User: How does an antibody grip a mostly helical surface where greasy side chains lie among charged and polar ones? The target is a gpW family protein from Candidatus Vondammii sp. HM_W22, and the binder is an antibody Fv.

Target: MDCTTRLAEAKTALHNLQMGESIVNVSYNGRLTTYTPADIDKLSAYISRLGVECDESSTGSGRRGAIMFRG

Starting heavy and light chains: VH: EVQLVQSGAEVKKPGASVKVSCKASGYTFTSYFIYWVRQAPGQGLEWIGEIVTSNGKTNFNEKFKSRATLTVDTSTSTAYLELSSLRSEDTAVYYCARGQLMRYWGQGTLVTVSS VL: DIQMTQSPSSLSASVGDRVTITCKASQNVYNLLAWFQQKPGKAPKGLIYSASRLQSGVPSRFSGSGSGTDFTLTISSLQPEDFATYYCQQNLYLSLTFGQGTKVEIK

The predicted pose of the binder on its target:
Amino acid sequence: MDCTTRLAEAKTALHNLQMGESIVNVSYNGRLTTYTPADIDKLSAYISRLGVECDESSTGSGRRGAIMFRG
Amino acid sequence: EVQLVQSGAEVKKPGASVKVSCKASGYTFTSYFIYWVRQAPGQGLEWIGEIVTSNGKTNFNEKFKSRATLTVDTSTSTAYLELSSLRSEDTAVYYCARGQLMRYWGQGTLVTVSS
Amino acid sequence: DIQMTQSPSSLSASVGDRVTITCKASQNVYNLLAWFQQKPGKAPKGLIYSASRLQSGVPSRFSGSGSGTDFTLTISSLQPEDFATYYCQQNLYLSLTFGQGTKVEIK
Repeated sequence: MDCTTRLAEAKTALHNLQMGESIVNVSYNGRLTTYTPADIDKLSAYISRLGVECDESSTGSGRRGAIMFRG
Repeated sequence: EVQLVQSGAEVKKPGASVKVSCKASGYTFTSYFIYWVRQAPGQGLEWIGEIVTSNGKTNFNEKFKSRATLTVDTSTSTAYLELSSLRSEDTAVYYCARGQLMRYWGQGTLVTVSS
Repeated sequence: DIQMTQSPSSLSASVGDRVTITCKASQNVYNLLAWFQQKPGKAPKGLIYSASRLQSGVPSRFSGSGSGTDFTLTISSLQPEDFATYYCQQNLYLSLTFGQGTKVEIK
């Protein structure tokens, strides 16, 4: 899953928690991470880090295709 | 270098539609969101929507959701905004911007809606 | 819907002045607050992201602070090229919003 798709998913999940969802799921490395309203700070931090990563990672080796991510 | 080059100014009548293009170069097009923002004369910035360029998923400001369409053509690295049922208050400069941090912006496209 | 309210709406200042602009969010936006500069006839330019981090190439006289709902952009020593309109922006929620802008004019 590419970086921008993951970022869009995470932002949608945060929106759903703010709108009253009891739990939301976010994909990461092919696994689902479950967030609850108690985890909003963690999800917000993830969105912040991922936003910077997505904006920086595509300028690496100059290859078309998948976003390079944590190696 | 990263560039976003937008289509030229448009003059439209109320009720018409307009389609603004944003051609990207200097980077991997499918690696970044494209955001669309407008600015009416003498006014602030107003977000219209965003598109995930790798899969076409969109998210809109509720104000525009019924009238705006965002698309991409990955073969030409071009994003499009189409706004229908134009009104005079849609007169604005329309910008595209790349990425979550919106570091790179197109030059803007003036759309004038007048009778 | 998240409202972003800037203060002041405009200000006049001289070269060398310390300038402070505030931005209030109607609900918690954590640190996902950015600041943009815009000059007439130009596209906006990013200054600050994640509340306090400088965008590449932005002079160190610009700084951002705050978290949650209250945020501040500071220009420590105003330069002639800093006369512009400044916008805060939240990009945490699906409904991205900008503040109404603060115009910084020459005195």

Reply: It has to cover the nonpolar patches while giving any polar group it buries a partner. The structures and binding effects here, however believable, are computed rather than measured. Numbering runs sequentially along each chain.

User: Does the heavy Y35L variant hold onto the target as well as the start?

Reply: No, it is predicted to hold less well, and its placement is uncertain. Tyr35, in CDR-H1, hydrogen-bonds to the target's Lys11. Leucine cannot, which may leave that charge poorly satisfied.

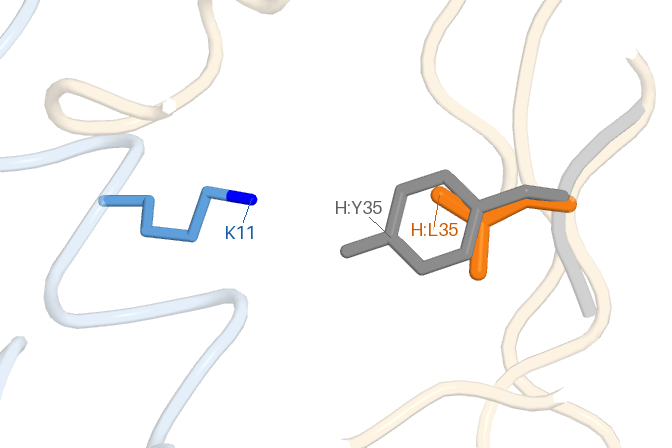
Heavy Y35L, laid onto the earlier pose, beside target Lys11, with the old side chain gray, the new one orange and target residues blue. Each close-up shows one of several predicted models, with close polar atoms joined by dashes; the discussion ignores those that don't recur across predictions.

User: Would you keep heavy M102E or drop it?

Reply: Drop it; predicted binding suffers, with no reliable pose. Met102, in CDR-H3, only grazes the target's Asp55. Glutamate may bring like charges too close or unsettle the loop.

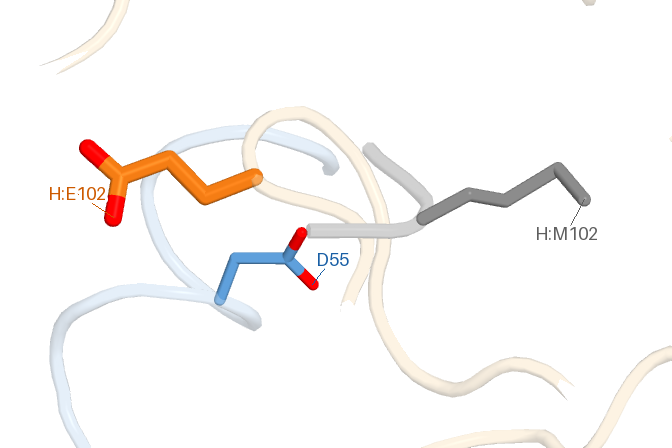
Heavy M102E, laid onto the earlier pose, with target Asp55.

User: How does heavy Y32H change affinity?

Reply: It raises predicted affinity, and this variant becomes the current lead. Tyr32, in CDR-H1, lies against the target's Asp55 and Ser58 and hydrogen-bonds to the Asp55 backbone. Histidine still rests on Asp55 but bonds to the backbone of Cys54. Heavy Arg98 now bonds to the Asp55 backbone, while heavy Gln100 and Leu101 lose their backbone bonds to that residue. The smaller ring may fit this helix end better.

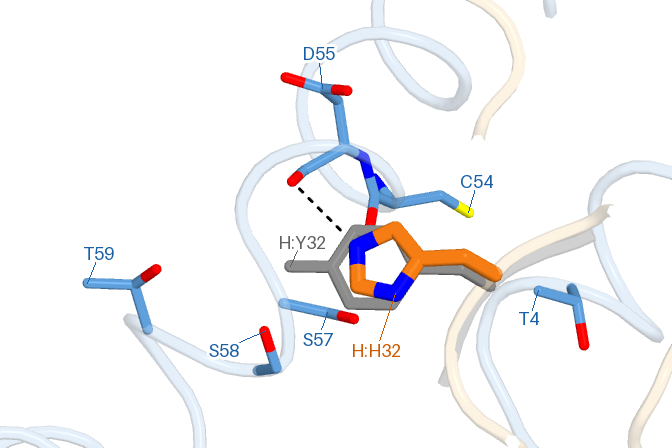
Heavy Y32H with target Cys54, Asp55 and Ser58.

User: Say what heavy Y27H does to the interaction.

Reply: It loosens the modelled interaction and leaves the pose in doubt. Tyr27 only brushes the target's Ser58, so lost contact explains little. Its ring may support CDR-H1 in a way that the smaller, more polar histidine cannot.

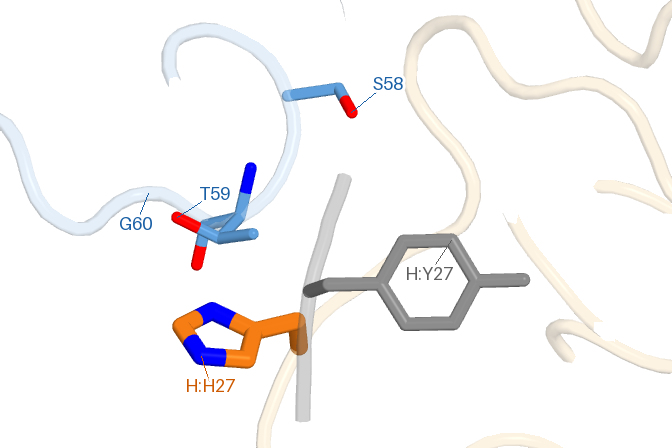
Heavy Y27H with target Ser58, Thr59 and Gly60.

User: Does light Y30K hold on as well as the current lead?

Reply: No, its predicted hold is weaker, and no dependable pose emerges. Tyr30, in CDR-L1, covers the target's Ile40, Asp41 and Ser44. Lysine could in principle pair with Asp41, but a flexible chain probably cannot replace that broad, flat surface.

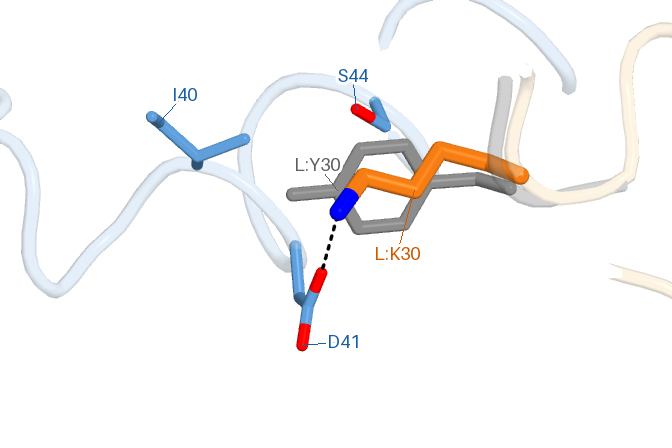
Light Y30K with target Ile40, Asp41 and Ser44.

User: Keep or drop light L94Y?

Reply: Drop it; computed binding falls. Leu94, in CDR-L3, nestles against the target's Lys11, Thr12 and His15, whereas tyrosine keeps only His15. Light Leu92 also comes away from target Ser44 and Ile47, though heavy Gln100 regains its backbone bond to Asp55. The ring seems too bulky here.

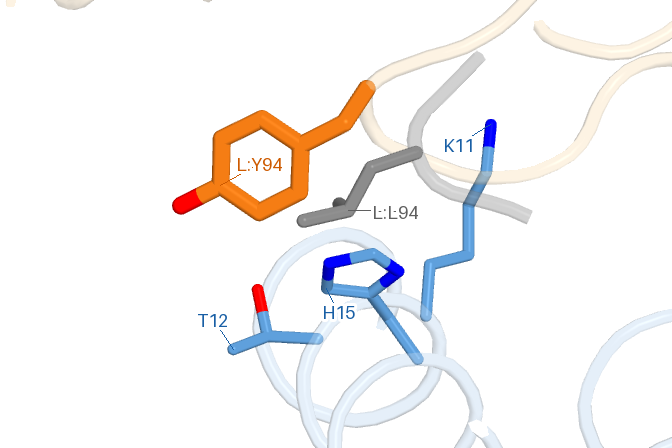
Light L94Y with target Lys11, Thr12 and His15.

User: What happens to affinity with light Y93K?

Reply: It is predicted to drop sharply, with no trustworthy pose. Tyr93, in CDR-L3, lies against the target's Leu14 and Gln18 and hydrogen-bonds to Gln18. Lysine probably covers the leucine poorly, and it brings positive charge to a helix already carrying Lys11.

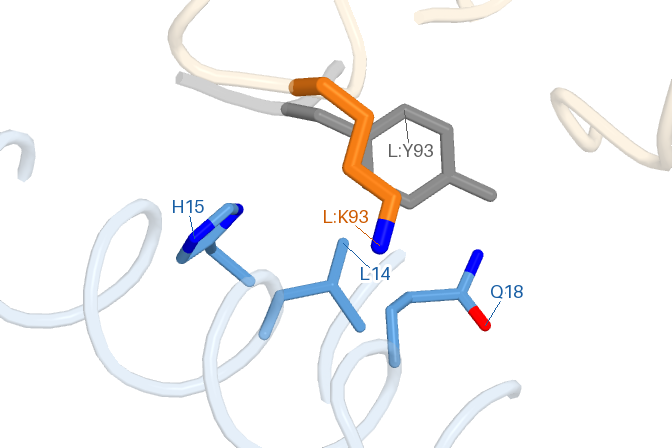
Light Y93K, laid onto the earlier pose, with target Leu14, His15 and Gln18.

User: What does heavy N55H do to the interaction?

Reply: Nothing notable is predicted, so the current lead stays. Asn55, in CDR-H2, just reaches the target's Thr5, and histidine hydrogen-bonds to it. Heavy Tyr35 regains its bond to target Lys11, and heavy Gln100 and Leu101 regain theirs to Asp55, while light Leu92 loses Ile47. Extra hydrogen bonds need not pay, perhaps because they displace equally good bonds to water.

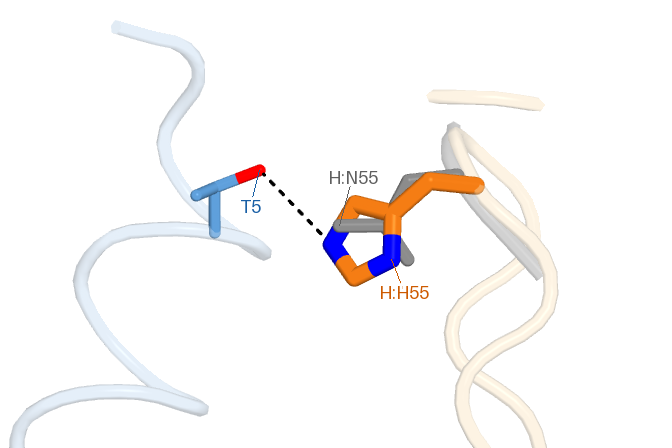
Heavy N55H with target Thr5.

User: Does heavy Q100L still hold on as well?

Reply: No, it is expected to hold less well, and its pose is unsettled. Gln100, in CDR-H3, sits against the target's Leu7 and Gly51 and hydrogen-bonds to Lys11. Leucine offers packing but nothing for the lysine's charge, a likely cost.

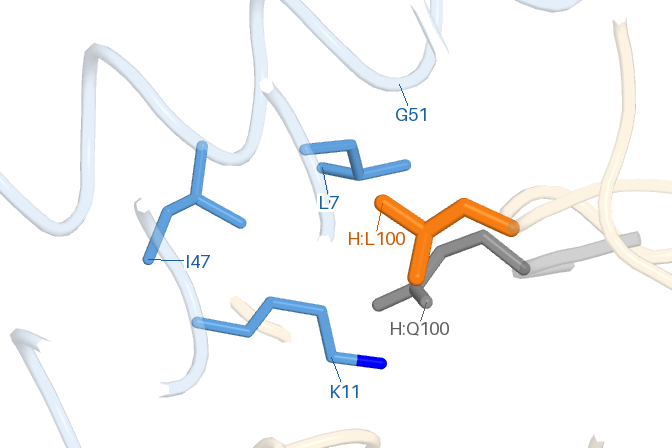
Heavy Q100L with target Leu7, Lys11, Ile47 and Gly51.

User: Would you keep light N31D?

Reply: Keep it; predicted binding improves, making this the current lead. Asparagine and aspartate at this CDR-L1 position each hydrogen-bond to the target's Ser48, so the contacts don't explain the gain. A carboxylate may simply accept that bond more strongly.

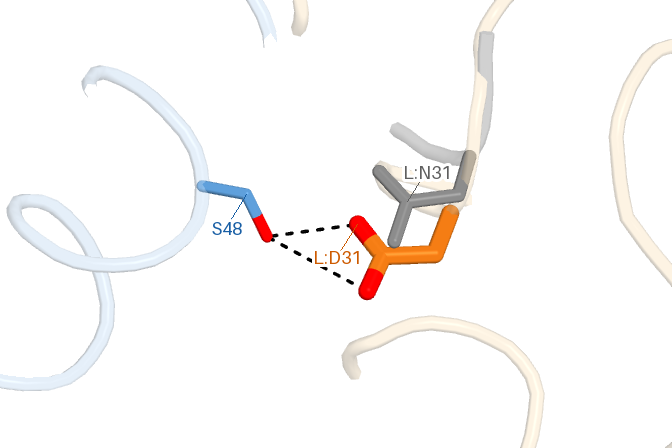
Light N31D with target Ser48.

User: How does light L92Q change affinity?

Reply: It lowers computed affinity. Leu92, in CDR-L3, fits against the target's Leu14, Ser44 and Ile47, and glutamine trades all that for a hydrogen bond to Gln18. Light Tyr93 gains contact with target His15, but heavy Ser54 loses its bond to Thr5 and heavy Arg103 its salt bridge to Asp55. A polar amide seems a poor match for this greasy patch.

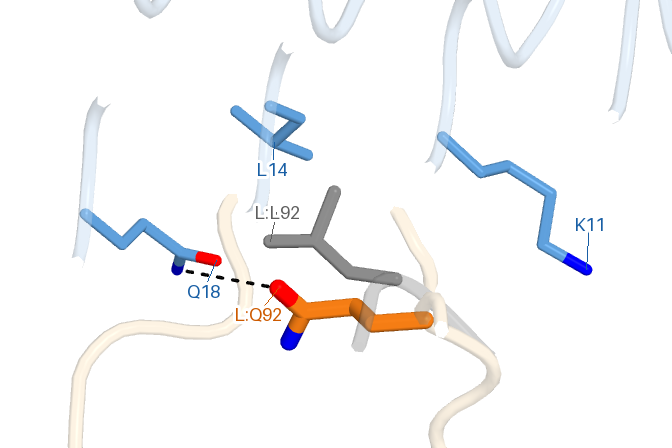
Light L92Q, with the old binder laid onto the new pose, beside target Lys11, Leu14 and Gln18.

User: Say what light L32I does to the interaction.

Reply: It tightens the modelled interaction, and the variant becomes the current lead. Isoleucine at this CDR-L1 position meets the target's Ile47 and Ser48, just as leucine does. The contacts give no reason, though branching nearer the backbone may make a snugger fit.

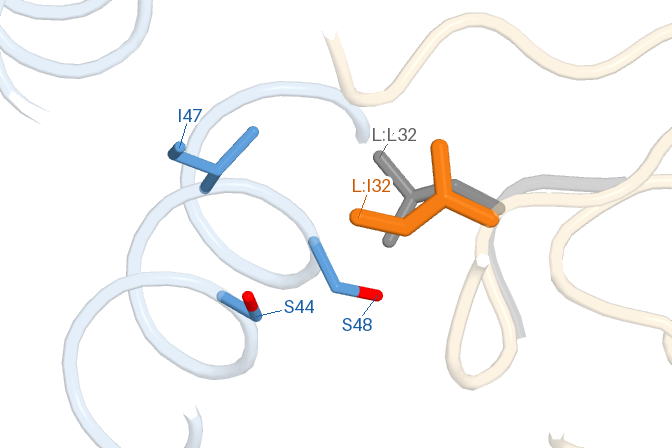
Light L32I with target Ser44, Ile47 and Ser48.

User: Does heavy R103Y hold on as well as before?

Reply: Yes, about as well in the predictions, so the current lead stays. Arg103, in CDR-H3, now only skims the target's Asp55, and tyrosine makes no lasting contact. The positive charge appears dispensable.

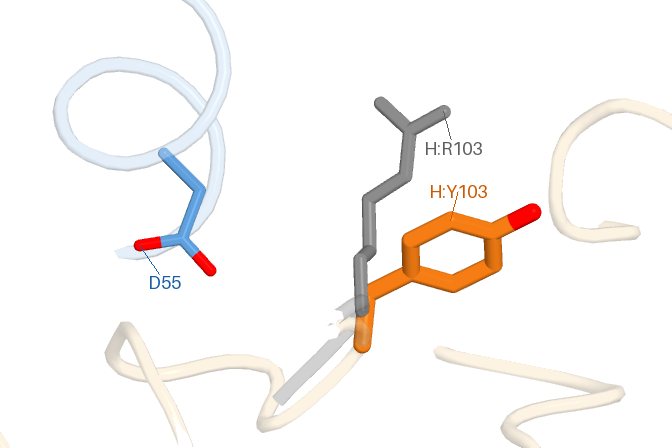
Heavy R103Y with target Asp55.

User: Keep or drop heavy Y27F?

Reply: Either way; predicted binding hardly shifts, and the current lead keeps tyrosine. Tyr27 has no consistent target contact here, and phenylalanine merely grazes Gly60. The heavy Ser31 backbone gains a bond to target Thr4, while heavy His32, Val52 and Ser54 lose contacts with Asp55, Thr4 and Asp2, respectively. Given the histidine result, the large ring seems to matter more than its hydroxyl.

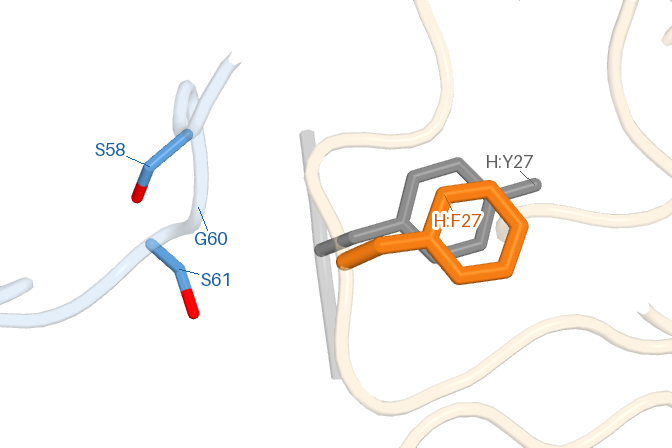
Heavy Y27F with target Ser58, Gly60 and Ser61.

User: How does heavy L101Y change affinity?

Reply: It is predicted to raise it, giving a new current lead. Leu101, in CDR-H3, rests against the target's Asp55, whereas Tyr101 hydrogen-bonds to it through its own backbone. Leucine makes that bond in some models too, so the explanation is incomplete, but the ring may help hold the loop in position.

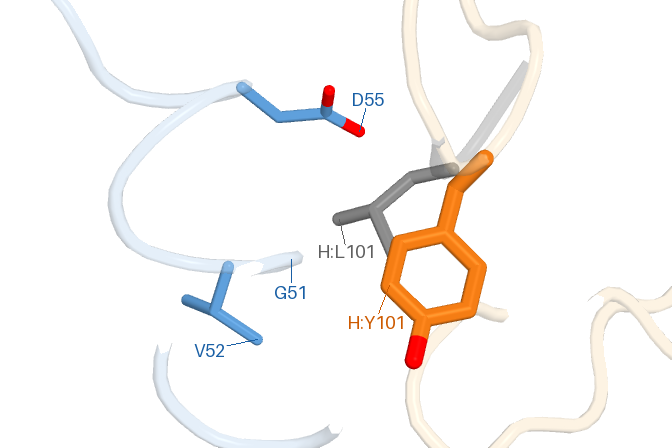
Heavy L101Y with target Gly51, Val52 and Asp55.

User: What does heavy Y27F do with heavy Tyr101 in place?

Reply: Nothing notable; the modelled interaction holds, and the change is not carried forward. Tyrosine still makes no stable contact, and phenylalanine brushes the target's Ser58 and Thr59. Heavy Ser31 again bonds to target Thr4, while heavy His32 loses its bond to Cys54 and light Leu92 leaves Ser44. The hydroxyl again looks optional.

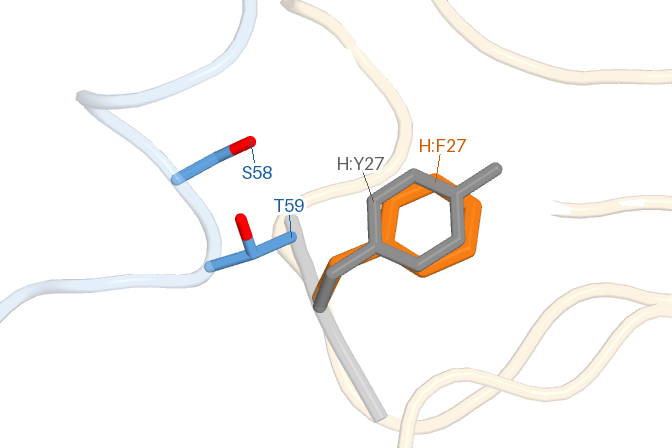
Heavy Y27F with target Ser58 and Thr59.

User: Does heavy N55L hold on as well as the current lead?

Reply: Yes, the predicted hold is much the same, so asparagine stays. It hardly reaches the target's Thr5, while leucine settles against it and heavy Ser54 gains a bond to Thr4. With histidine also neutral, this CDR-H2 position seems to tolerate polar and nonpolar side chains alike.

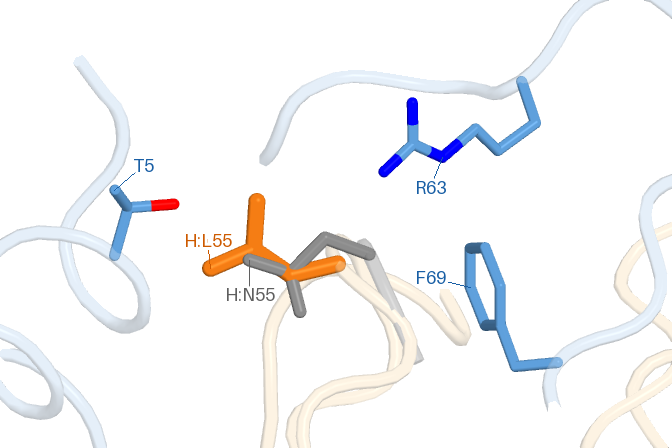
Heavy N55L, with the old binder laid onto the new pose, beside target Thr5, Arg63 and Phe69.

User: Which design comes out best overall?

Reply: The one carrying heavy Y32H and L101Y with light N31D and L32I. It is predicted to bind far better than the start, with moderate confidence in its interface.

Final heavy and light chains: VH: EVQLVQSGAEVKKPGASVKVSCKASGYTFTSHFIYWVRQAPGQGLEWIGEIVTSNGKTNFNEKFKSRATLTVDTSTSTAYLELSSLRSEDTAVYYCARGQYMRYWGQGTLVTVSS VL: DIQMTQSPSSLSASVGDRVTITCKASQNVYDILAWFQQKPGKAPKGLIYSASRLQSGVPSRFSGSGSGTDFTLTISSLQPEDFATYYCQQNLYLSLTFGQGTKVEIK

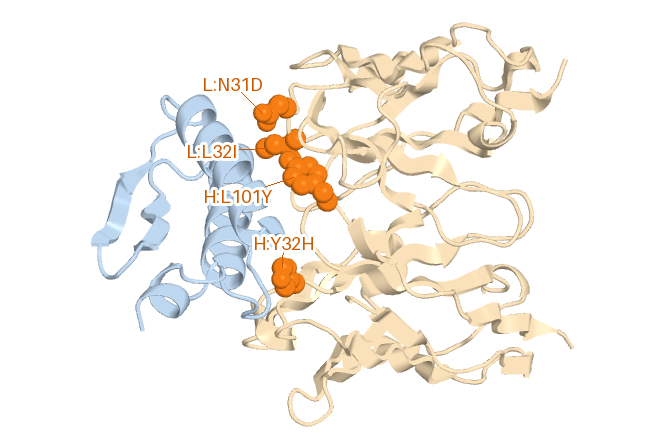
The whole final complex, with the target pale blue, the binder pale orange and side chains that differ from the start as orange spheres.

User: So what does this target want from a binder?

Reply: The predictions favor compact hydrophobic side chains on its helices: light Leu92 and Ile32 around target Ile47, and light Leu94 by Lys11, Thr12 and His15. They favor aromatic cover from light Tyr30 over target Asp41 and Ser44, and from light Tyr93 over Leu14 and Gln18. Heavy Phe33 covers target Thr4, Leu7 and Ala8, though no variant tests it.

Among polar contacts, they favor hydrogen-bond partners for the target's Lys11, notably heavy Gln100, and light Asp31 for Ser48. Around target Cys54 and Asp55, they favor heavy His32 and Tyr101. Heavy positions 55 and 103 look tolerant, and heavy 27 accepts tyrosine or phenylalanine.

They argue against lysine in place of the light-chain tyrosines at 30 and especially 93, leucine at heavy 35 or 100, glutamate at heavy 102 and histidine at heavy 27. They also disfavor replacing the fitted CDR-L3 leucines with a polar amide at 92 or a bulky ring at 94.